# Substitutions in an antibody Fv against a putative DNA repair protein

The target is a putative DNA repair protein from Pseudobdellovibrio exovorus, or possibly one domain of it. The binding site combines a largely hydrophobic helical surface with neighbouring strands and loops.

Target sequence: MSISPCASFYFLLLRHLFQKSNESFWVIYLDSALEFIAIQRMATGQPNFCLVKPQKIFKSALLLDAQALVLAHNHPSLNVQPTPADIRMTQQLIKKGHLLQLPILDHIIFTDKNYFSFKENNLI

Starting antibody Fv: VH: QVQLKESGPGLVAPSQSLSITCTVSGFSLTDYGVNWVRQPPEKGLEWLGMILSEGNTAYNSALKSRLSITKDNSKSQVFLKMNSLQTDDTARYYCAMENDSYELAYWGQGTLVTVSA VL: NIMMTQSPSSLAVSAGEKVTMSCKSSQSLYLALQGKNVLAWYQQKPGQSPKLLIYWASTRYSGVPDRFTGSGSGTDFTLTINSVQTEDLAVYYCHQSLFEPTFGGGTKLEIK

This is the structural model for those sequences.
């Protein structure tokens, strides 16, 4: 029986990617056993602004033969609370993922020192 | 002058809980995370978990159901609790400060915990 | 979890000799976005706590003598001690913290 990773597991990887200057969006791609396949940066923007293209996310998922996704982005401000825009974007990506049978297991907003998990806070 | 020192019970009966206190000096728990690592006698090192400067925790996935790490920033103390101890939990328990590279730069001397009927 | 395999489990050399020990991980530790291998080496002398020697595969920690050299990338890593001193008697552990942290089983270095 496999142990499903929790938000802290993904944060241990993600904190290596923290950038103070720009907001970036990453996707962690998982296989059918929920084991790590890859992490990819999907967008980079200005502080507090980052445009995400769903087609890029799901194209990579199909090419990698991923079975599940974890979303992540950093907040240069050190405030890990999701914005209303973060929540809306996450809901839209979840809907699109369900249509493609690619569940989004969590969305993690992180800094080098802490994180916010949508799953831990009942937003997924 | 970063220092960490573990204080624990020494001897614990099987099925009981372990509580260890790590007292730190020379740095602030609001600036750096603290990790717990154990070493059974004559064996290697096993990471147990950590508490980040902002209070989030991470645990060894195989032990997560038995572990709790908390801290008191004002007392410069980090606490490890482990439930349902068995004899194979006998080990030297260390706390260690995580540096900016997320490596364990400073370690306490460790405290031996023996689980015996 | 990432399995870290060290070899040999022990070795003995004379002071002044060169020592090489191996660490292999079950997954790549190379973080391409940062250009770093998230692999460290720790030294544990008898009766002492571990000490950080090398991080990012090849960067010596402050105060570590330059006879200690780390190398390798991806899944294969090496610690080299170019001229072993008597105080280098220890067990050497590799460690990864890119994922849930794990240690290798250690390589025990003895001085003849």
């Amino acid at each position: 029986m496999s142990i499903s990773p929790c938000a802290s597991f993904y944060f241990l990887l993600l904190r290596h990617l923290f950038q103070k200057s720009n907001e970036s969006f990453w996707v962690i791609y998982l296989d059918s056993a929920l084991e790590f396949i890859a992490i990819q940066r999907m967008a980079t923007g200005q502080p507090n602004f980052c445009l995400v293209k769903p087609q890029k996310i799901f194209k990579s998922a199909l090419l990698l033969d991923a079975q599940a996704l974890v979303l992540a982005h950093n907040h240069p401000s050190l405030n890990v609370q999701p914005t209303p825009a973060d929540i809306r974007m996450t809901q839209q990506l979840i809907k699109k993922g369900h249509l493609l049978q690619l569940p989004i297991l969590d969305h993690i907003i992180f800094t080098d020192k802490n994180y916010f998990s949508f799953k831990e806070n009942n937003l997924i | 002058q970063v220092q960490l020192k573990e204080s624990g019970p020494g001897l614990v009966a099987p099925s009981q809980s372990l509580s260890i206190t790590c007292t730190v000096s020379g740095f602030s728990l609001t600036d750096y995370g603290v990790n717990w690592v154990r070493q059974p006698p004559e064996k290697g090192l096993e990471w147990l978990g950590m508490i980040l400067s902002e209070g989030n925790t991470a645990y060894n996935s195989a032990l997560k159901s038995r572990l709790s790490i908390t801290k008191d920033n004002s007392k410069s103390q980090v606490f490890l609790k482990m439930n349902s101890l068995q004899t194979d939990d006998t080990a030297r328990y260390y706390c260690a400060m995580e540096n900016d590279s997320y490596e364990l730069a400073y370690w306490g001397q460790g405290t031996l915990v023996t689980v015996s009927a | 979890n990432i399995m870290m395999t060290q070899s040999p489990s022990s070795l003995a050399v004379s002071a002044g000799e060169k020592v090489t020990m191996s660490c292999k991980s079950s997954q790549s530790l190379y973080l391409a976005l940062q250009g770093k291998n998230v692999l460290a080496w720790y030294q544990q002398k008898p009766g002492q706590s571990p000490k950080l020697l090398i991080y990012w595969a090849s960067t010596r920690y402050s105060g570590v003598p330059d006879r200690f050299t780390g190398s390798g990338s991806g899944t294969d890593f090496t610690l080299t001690i170019n001229s072993v001193q008597t105080e280098d008697l220890a067990v050497y552990y590799c460690h990864q913290s890119l994922f849930e942290p794990t240690f290798g089983g250690g390589t025990k270095l003895e001085i003849k």

All structures and binding outcomes here are computed predictions, not measurements. Residues are numbered sequentially along each chain, rather than by an antibody convention.

At the start, the light chain covers target F9, L13, H16, L17, W26 and F36. The heavy chain meets target F11, L12, R15, H16 and the stretch from K113 to Y115, with a salt bridge between heavy-chain E98 and target R15. Each trial modifies the parent sequence, meaning the best design so far.

## Trial 1: heavy-chain L52S; light-chain L31F, S97K and F99R

For heavy-chain L52S with light-chain L31F, S97K and F99R, the prediction is greatly impaired binding. In the parent, heavy-chain L52 rests against target F11. Light-chain L31 contacts target H16 and L17, light-chain S97 makes a backbone hydrogen bond to target H16, and light-chain F99 meets target F36.

Serine and arginine may sacrifice hydrophobic packing, but the variant cannot be placed reliably, and no single substitution can be blamed.

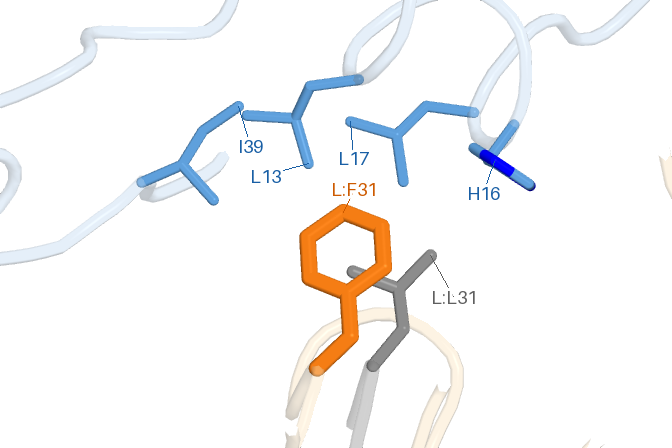
Light-chain L31F, with the old side chain in gray, the new one in orange, and target L13, H16, L17 and I39 in blue. Only one of the repeated predictions is pictured each time, with dashes for its possible hydrogen bonds; the text goes by what most predictions agree on, which may be fewer bonds.

## Trial 2: light-chain L31H

Swapped into the parent sequence, light-chain L31H is predicted to impair binding severely. Leucine lies against target H16 and L17, whereas the histidine variant yields no dependable binding orientation. A flat, more polar ring probably fits this surface less well than a branched aliphatic side chain.

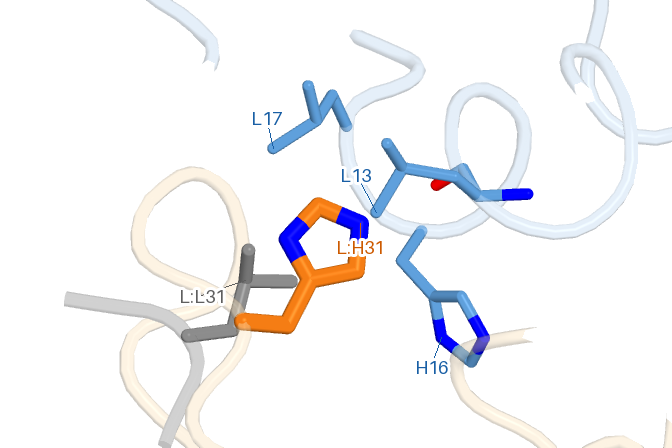
Light-chain L31H, overlaid on the parent complex beside target L13, H16 and L17.

## Trial 3: heavy-chain N56F

If heavy-chain N56F is introduced, the expected result is weaker binding. This CDR-H2 asparagine contacts target Y115, and phenylalanine additionally reaches target S8 and F11. Light-chain L98 also gains a backbone hydrogen bond with target L13.

However, heavy-chain L52 loses target F11, and heavy-chain D31 loses its backbone hydrogen bond to target K113. The ring appears to make its contacts at the expense of existing ones.

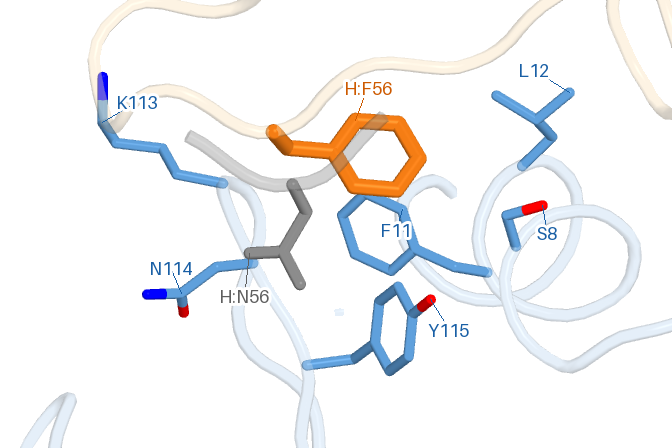
Heavy-chain N56F among target S8, F11, L12, K113, N114 and Y115.

## Trial 4: heavy-chain Y102W; light-chain L31Y and S97F

The binder bearing heavy-chain Y102W with light-chain L31Y and S97F falls far below the parent sequence in predicted binding. All three original residues contact target H16, and every replacement is larger. Crowding is plausible, although there is no trustworthy structure to confirm it.

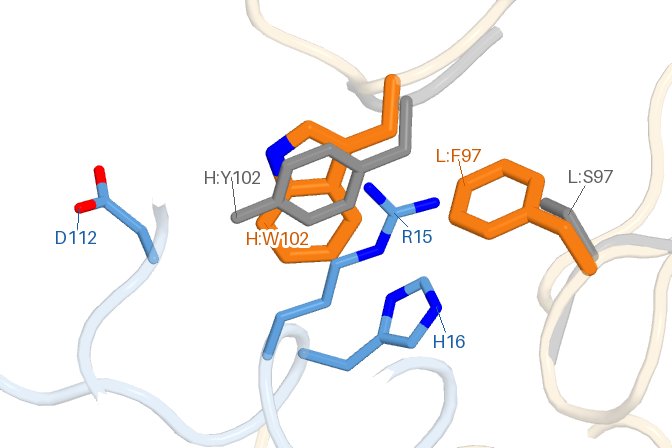
Heavy-chain Y102W and light-chain S97F, overlaid on the parent complex near target R15, H16 and D112.

## Trial 5: heavy-chain L52E, A58T and Y102W

The computed outcome for heavy-chain L52E, A58T and Y102W is impaired binding. Heavy-chain position 52 trades packing against target F11 for a salt bridge with target R15, while position 58 moves from target L12 to S8. Heavy-chain W102 still contacts target R15 and H16 but lacks tyrosine's hydrogen bond to the R15 backbone.

The antibody shifts, and light-chain S97 loses its hydrogen bond to target H16. The new charge pair seemingly cannot offset these losses.

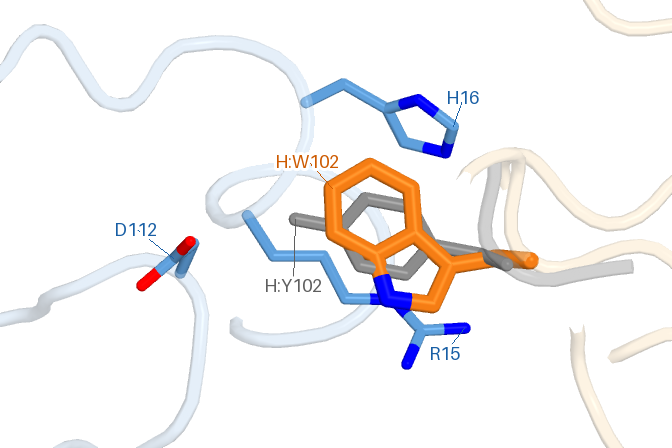
Heavy-chain Y102W beside target R15, H16 and D112.

## Trial 6: heavy-chain N56W, A58H and Y102Q; light-chain Q34M

Placed in the parent sequence, heavy-chain N56W, A58H and Y102Q with light-chain Q34M reduce predicted binding. Heavy-chain W56 keeps target Y115 and adds S8, while heavy-chain H58 keeps target L12 and hydrogen bonds to S8. Heavy-chain Q102 hydrogen bonds to target R15 but leaves H16, which light-chain M34 now contacts.

Despite further packing gains, heavy-chain D31 loses its bond to target K113, heavy-chain E54 leaves target N114, and light-chain L98 leaves target H16. An aromatic residue at heavy-chain position 56 may again be disruptive, though its effect is not isolated here.

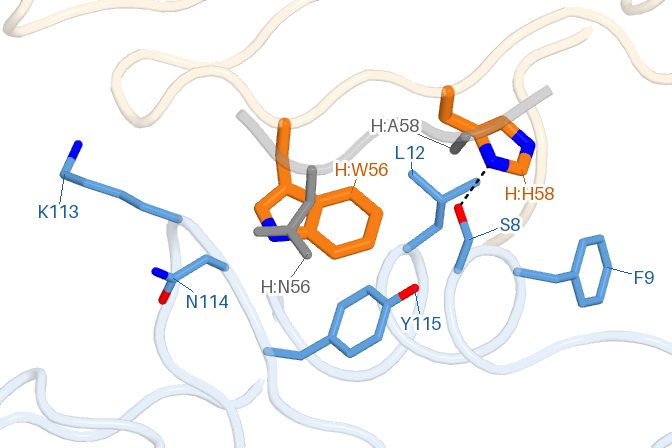
Heavy-chain N56W and A58H with target S8, F9, L12, K113, N114 and Y115.

## Trial 7: heavy-chain Y102M

If heavy-chain Y102M is introduced, predicted binding stays about the same. In CDR-H3, methionine preserves packing against target R15 and H16 and reaches target D112, but gives up the hydrogen bond to the R15 backbone. Heavy-chain E54 also loses contact with target K113.

Tyrosine's ring and hydroxyl thus seem replaceable by a long, flexible side chain. The starting design remains the parent sequence.

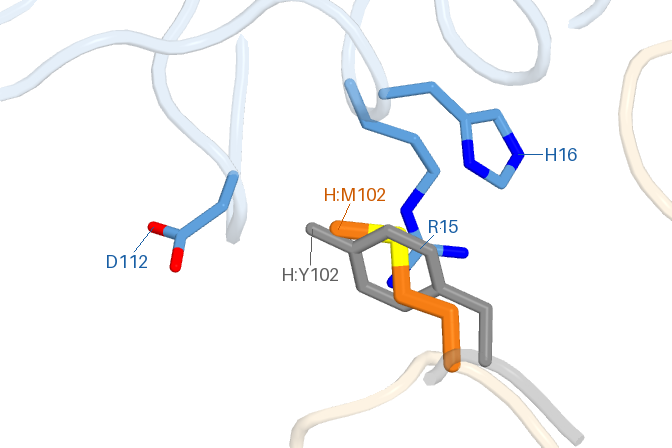
Heavy-chain Y102M beside target R15, H16 and D112.

## Trial 8: heavy-chain L52F, E54K and Y102G; light-chain Q34Y

The binder carrying heavy-chain L52F, E54K and Y102G with light-chain Q34Y is predicted to bind far more weakly than the parent sequence. The substitutions add bulk beside target F11 and H16, put a positive charge near target K113, and remove a side chain that covers target R15. Repulsion and lost packing could both contribute, but no reliable complex emerges to distinguish them.

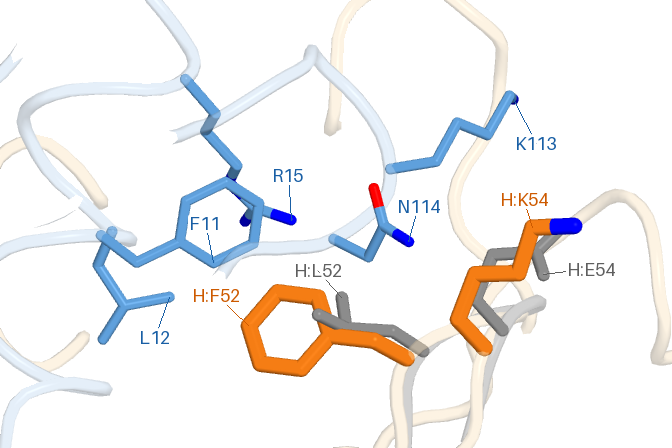
Heavy-chain L52F and E54K with target F11, L12, R15, K113 and N114.

## Trial 9: light-chain V38Y

For light-chain V38Y, the prediction is improved binding. Both valine and tyrosine at this CDR-L1 position contact target H16, while light-chain L98 loses its contact with that histidine. Tyrosine may offer the imidazole ring a broader surface, although the contacts alone do not explain the gain. V38Y enters the parent sequence.

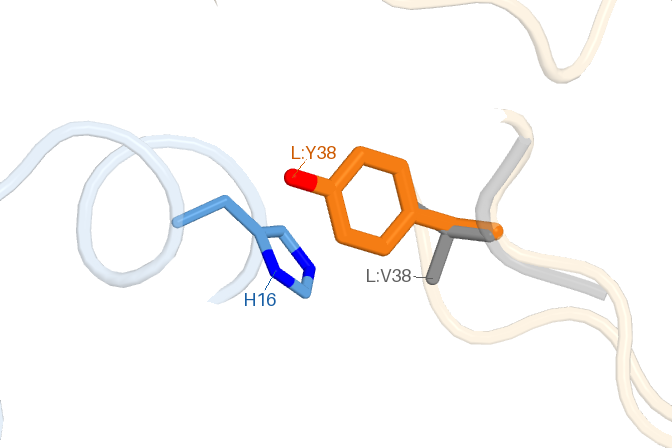
Light-chain V38Y beside target H16.

## Trial 10: heavy-chain D31F and Y102P; light-chain L98N

Introduced into the parent sequence, heavy-chain D31F and Y102P with light-chain L98N sharply lower predicted binding. Beforehand, heavy-chain D31 only grazes target K113, heavy-chain Y102 covers target R15 and H16, and light-chain L98 meets target L13.

Proline may distort CDR-H3, and asparagine is a poor partner for leucine. The variant's placement is too uncertain to check either idea.

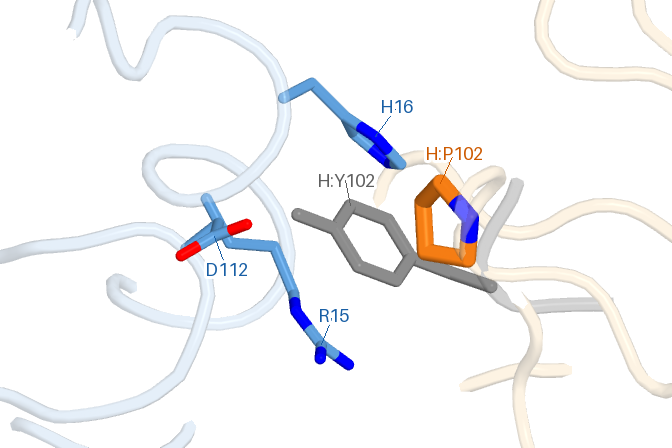
Heavy-chain Y102P with target R15, H16 and D112.

## Trial 11: heavy-chain D31E, G33V and Y102K

If heavy-chain D31E, G33V and Y102K are introduced, the expected result is stronger binding. Like tyrosine, heavy-chain K102 lies against target R15 and H16, but it also forms a salt bridge with target D112. In CDR-H1, heavy-chain E31 makes a backbone hydrogen bond to target K113, and heavy-chain V33 supplies packing against K113 that glycine lacks.

Heavy-chain S53 gains hydrogen bonds to the target K113 backbone, and heavy-chain M50 reaches target L12, although heavy-chain E54 leaves K113. A closer grip on this target loop probably explains the improvement. The substitutions are carried forward together, their separate contributions unknown.

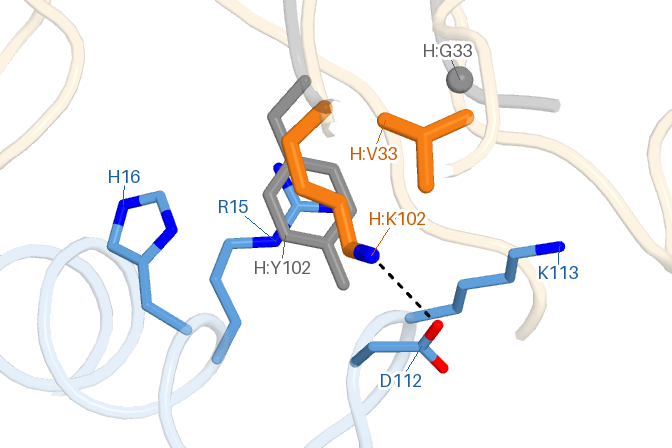
Heavy-chain Y102K and G33V with target R15, H16, D112 and K113.

## Trial 12: heavy-chain T57H

The binder bearing heavy-chain T57H performs much like the parent sequence in predicted binding. Either residue at this CDR-H2 position merely brushes target S8 and Y115, which may explain the tolerance. New contacts from heavy-chain A58 to target L12 and from light-chain L33 to target W26 bring no clear benefit, and the substitution is not retained.

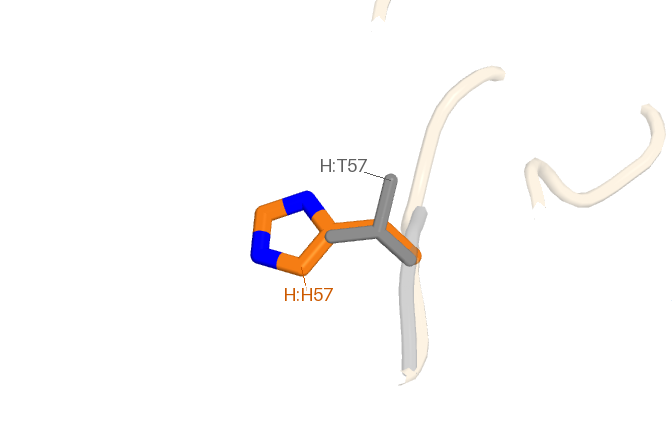
Heavy-chain T57H, with no target residue close enough to be drawn.

## Trial 13: light-chain S97D

The computed outcome for light-chain S97D is essentially unaltered binding. This CDR-L3 position keeps its backbone hydrogen bond to target H16, an interaction that need not depend on the side chain. Elsewhere, heavy-chain K102 loses its salt bridge with target D112, while heavy-chain D100 gains one with target K113, perhaps in compensation. The parent sequence keeps serine.

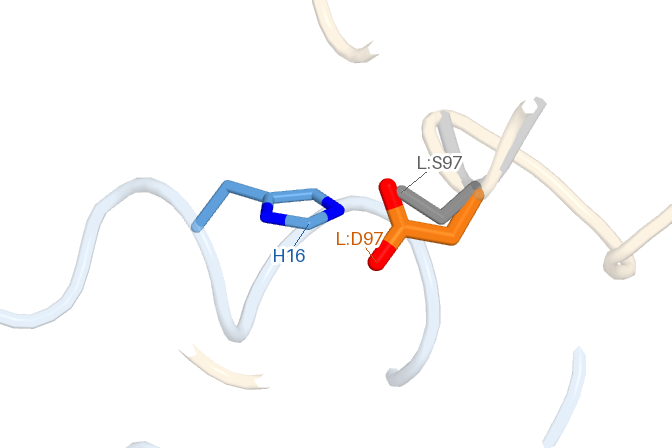
Light-chain S97D beside target H16.

## Trial 14: heavy-chain Y32N, S53T and S101N; light-chain Q34S

Swapped into the parent sequence, heavy-chain Y32N, S53T and S101N with light-chain Q34S boost predicted binding. In CDR-H2, heavy-chain T53 preserves serine's hydrogen bonds to the target K113 backbone and adds packing against that residue, plausibly through its extra methyl group.

Heavy-chain position 32 still only skims target K113, and heavy-chain position 101 still has no consistent contact. Light-chain S34 gives up glutamine's hydrogen bond and packing at target H16 and only grazes target L17. Threonine offers the most visible explanation, but it is not tested alone. All four substitutions are kept.

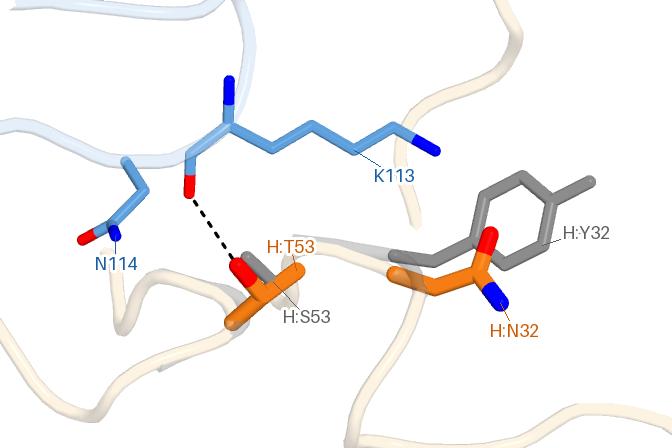
Heavy-chain S53T and Y32N with target K113 and N114.

## The resulting design

The best design combines heavy-chain D31E, Y32N, G33V, S53T, S101N and Y102K with light-chain Q34S and V38Y. Its interface is modelled with confidence, and its predicted binding is far better than that of the starting antibody.

Final sequence: VH: QVQLKESGPGLVAPSQSLSITCTVSGFSLTENVVNWVRQPPEKGLEWLGMILTEGNTAYNSALKSRLSITKDNSKSQVFLKMNSLQTDDTARYYCAMENDNKELAYWGQGTLVTVSA VL: NIMMTQSPSSLAVSAGEKVTMSCKSSQSLYLALSGKNYLAWYQQKPGQSPKLLIYWASTRYSGVPDRFTGSGSGTDFTLTINSVQTEDLAVYYCHQSLFEPTFGGGTKLEIK

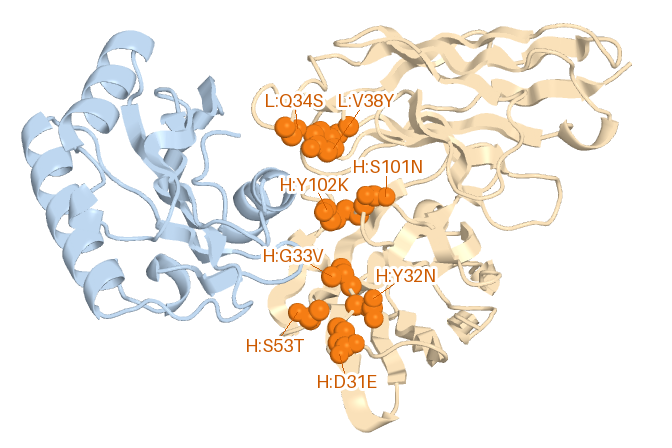
The final complex, with the target in pale blue, the binder in pale orange and side chains that differ from the start as orange spheres.

## What the target wants from a binder

At the loop containing target D112 and K113, the predictions favor hydrogen bonding combined with compact packing, as heavy-chain E31, V33 and T53 provide. They also favor complementary charges: acidic heavy-chain E98 faces target R15, and long, basic heavy-chain K102 reaches target D112.

Around the helix, the favored design places aromatic light-chain Y38 against target H16 and keeps the backbone hydrogen bond from light-chain position 97. Hydrophobic heavy-chain M50 and L52 cover target L12 and F11, while light-chain L31, L33, L98 and F99 cover target L13, L17, F36 and I39. Small, polar heavy-chain N56 bonds to the target Y115 backbone.

The predictions disfavor aromatic rings at light-chain position 31 and heavy-chain position 56. They also caution against replacing heavy-chain L52 or placing glycine, proline or tryptophan at heavy-chain position 102, although that evidence comes only from combined substitutions. Above all, they favor new contacts that leave the surrounding interface largely intact.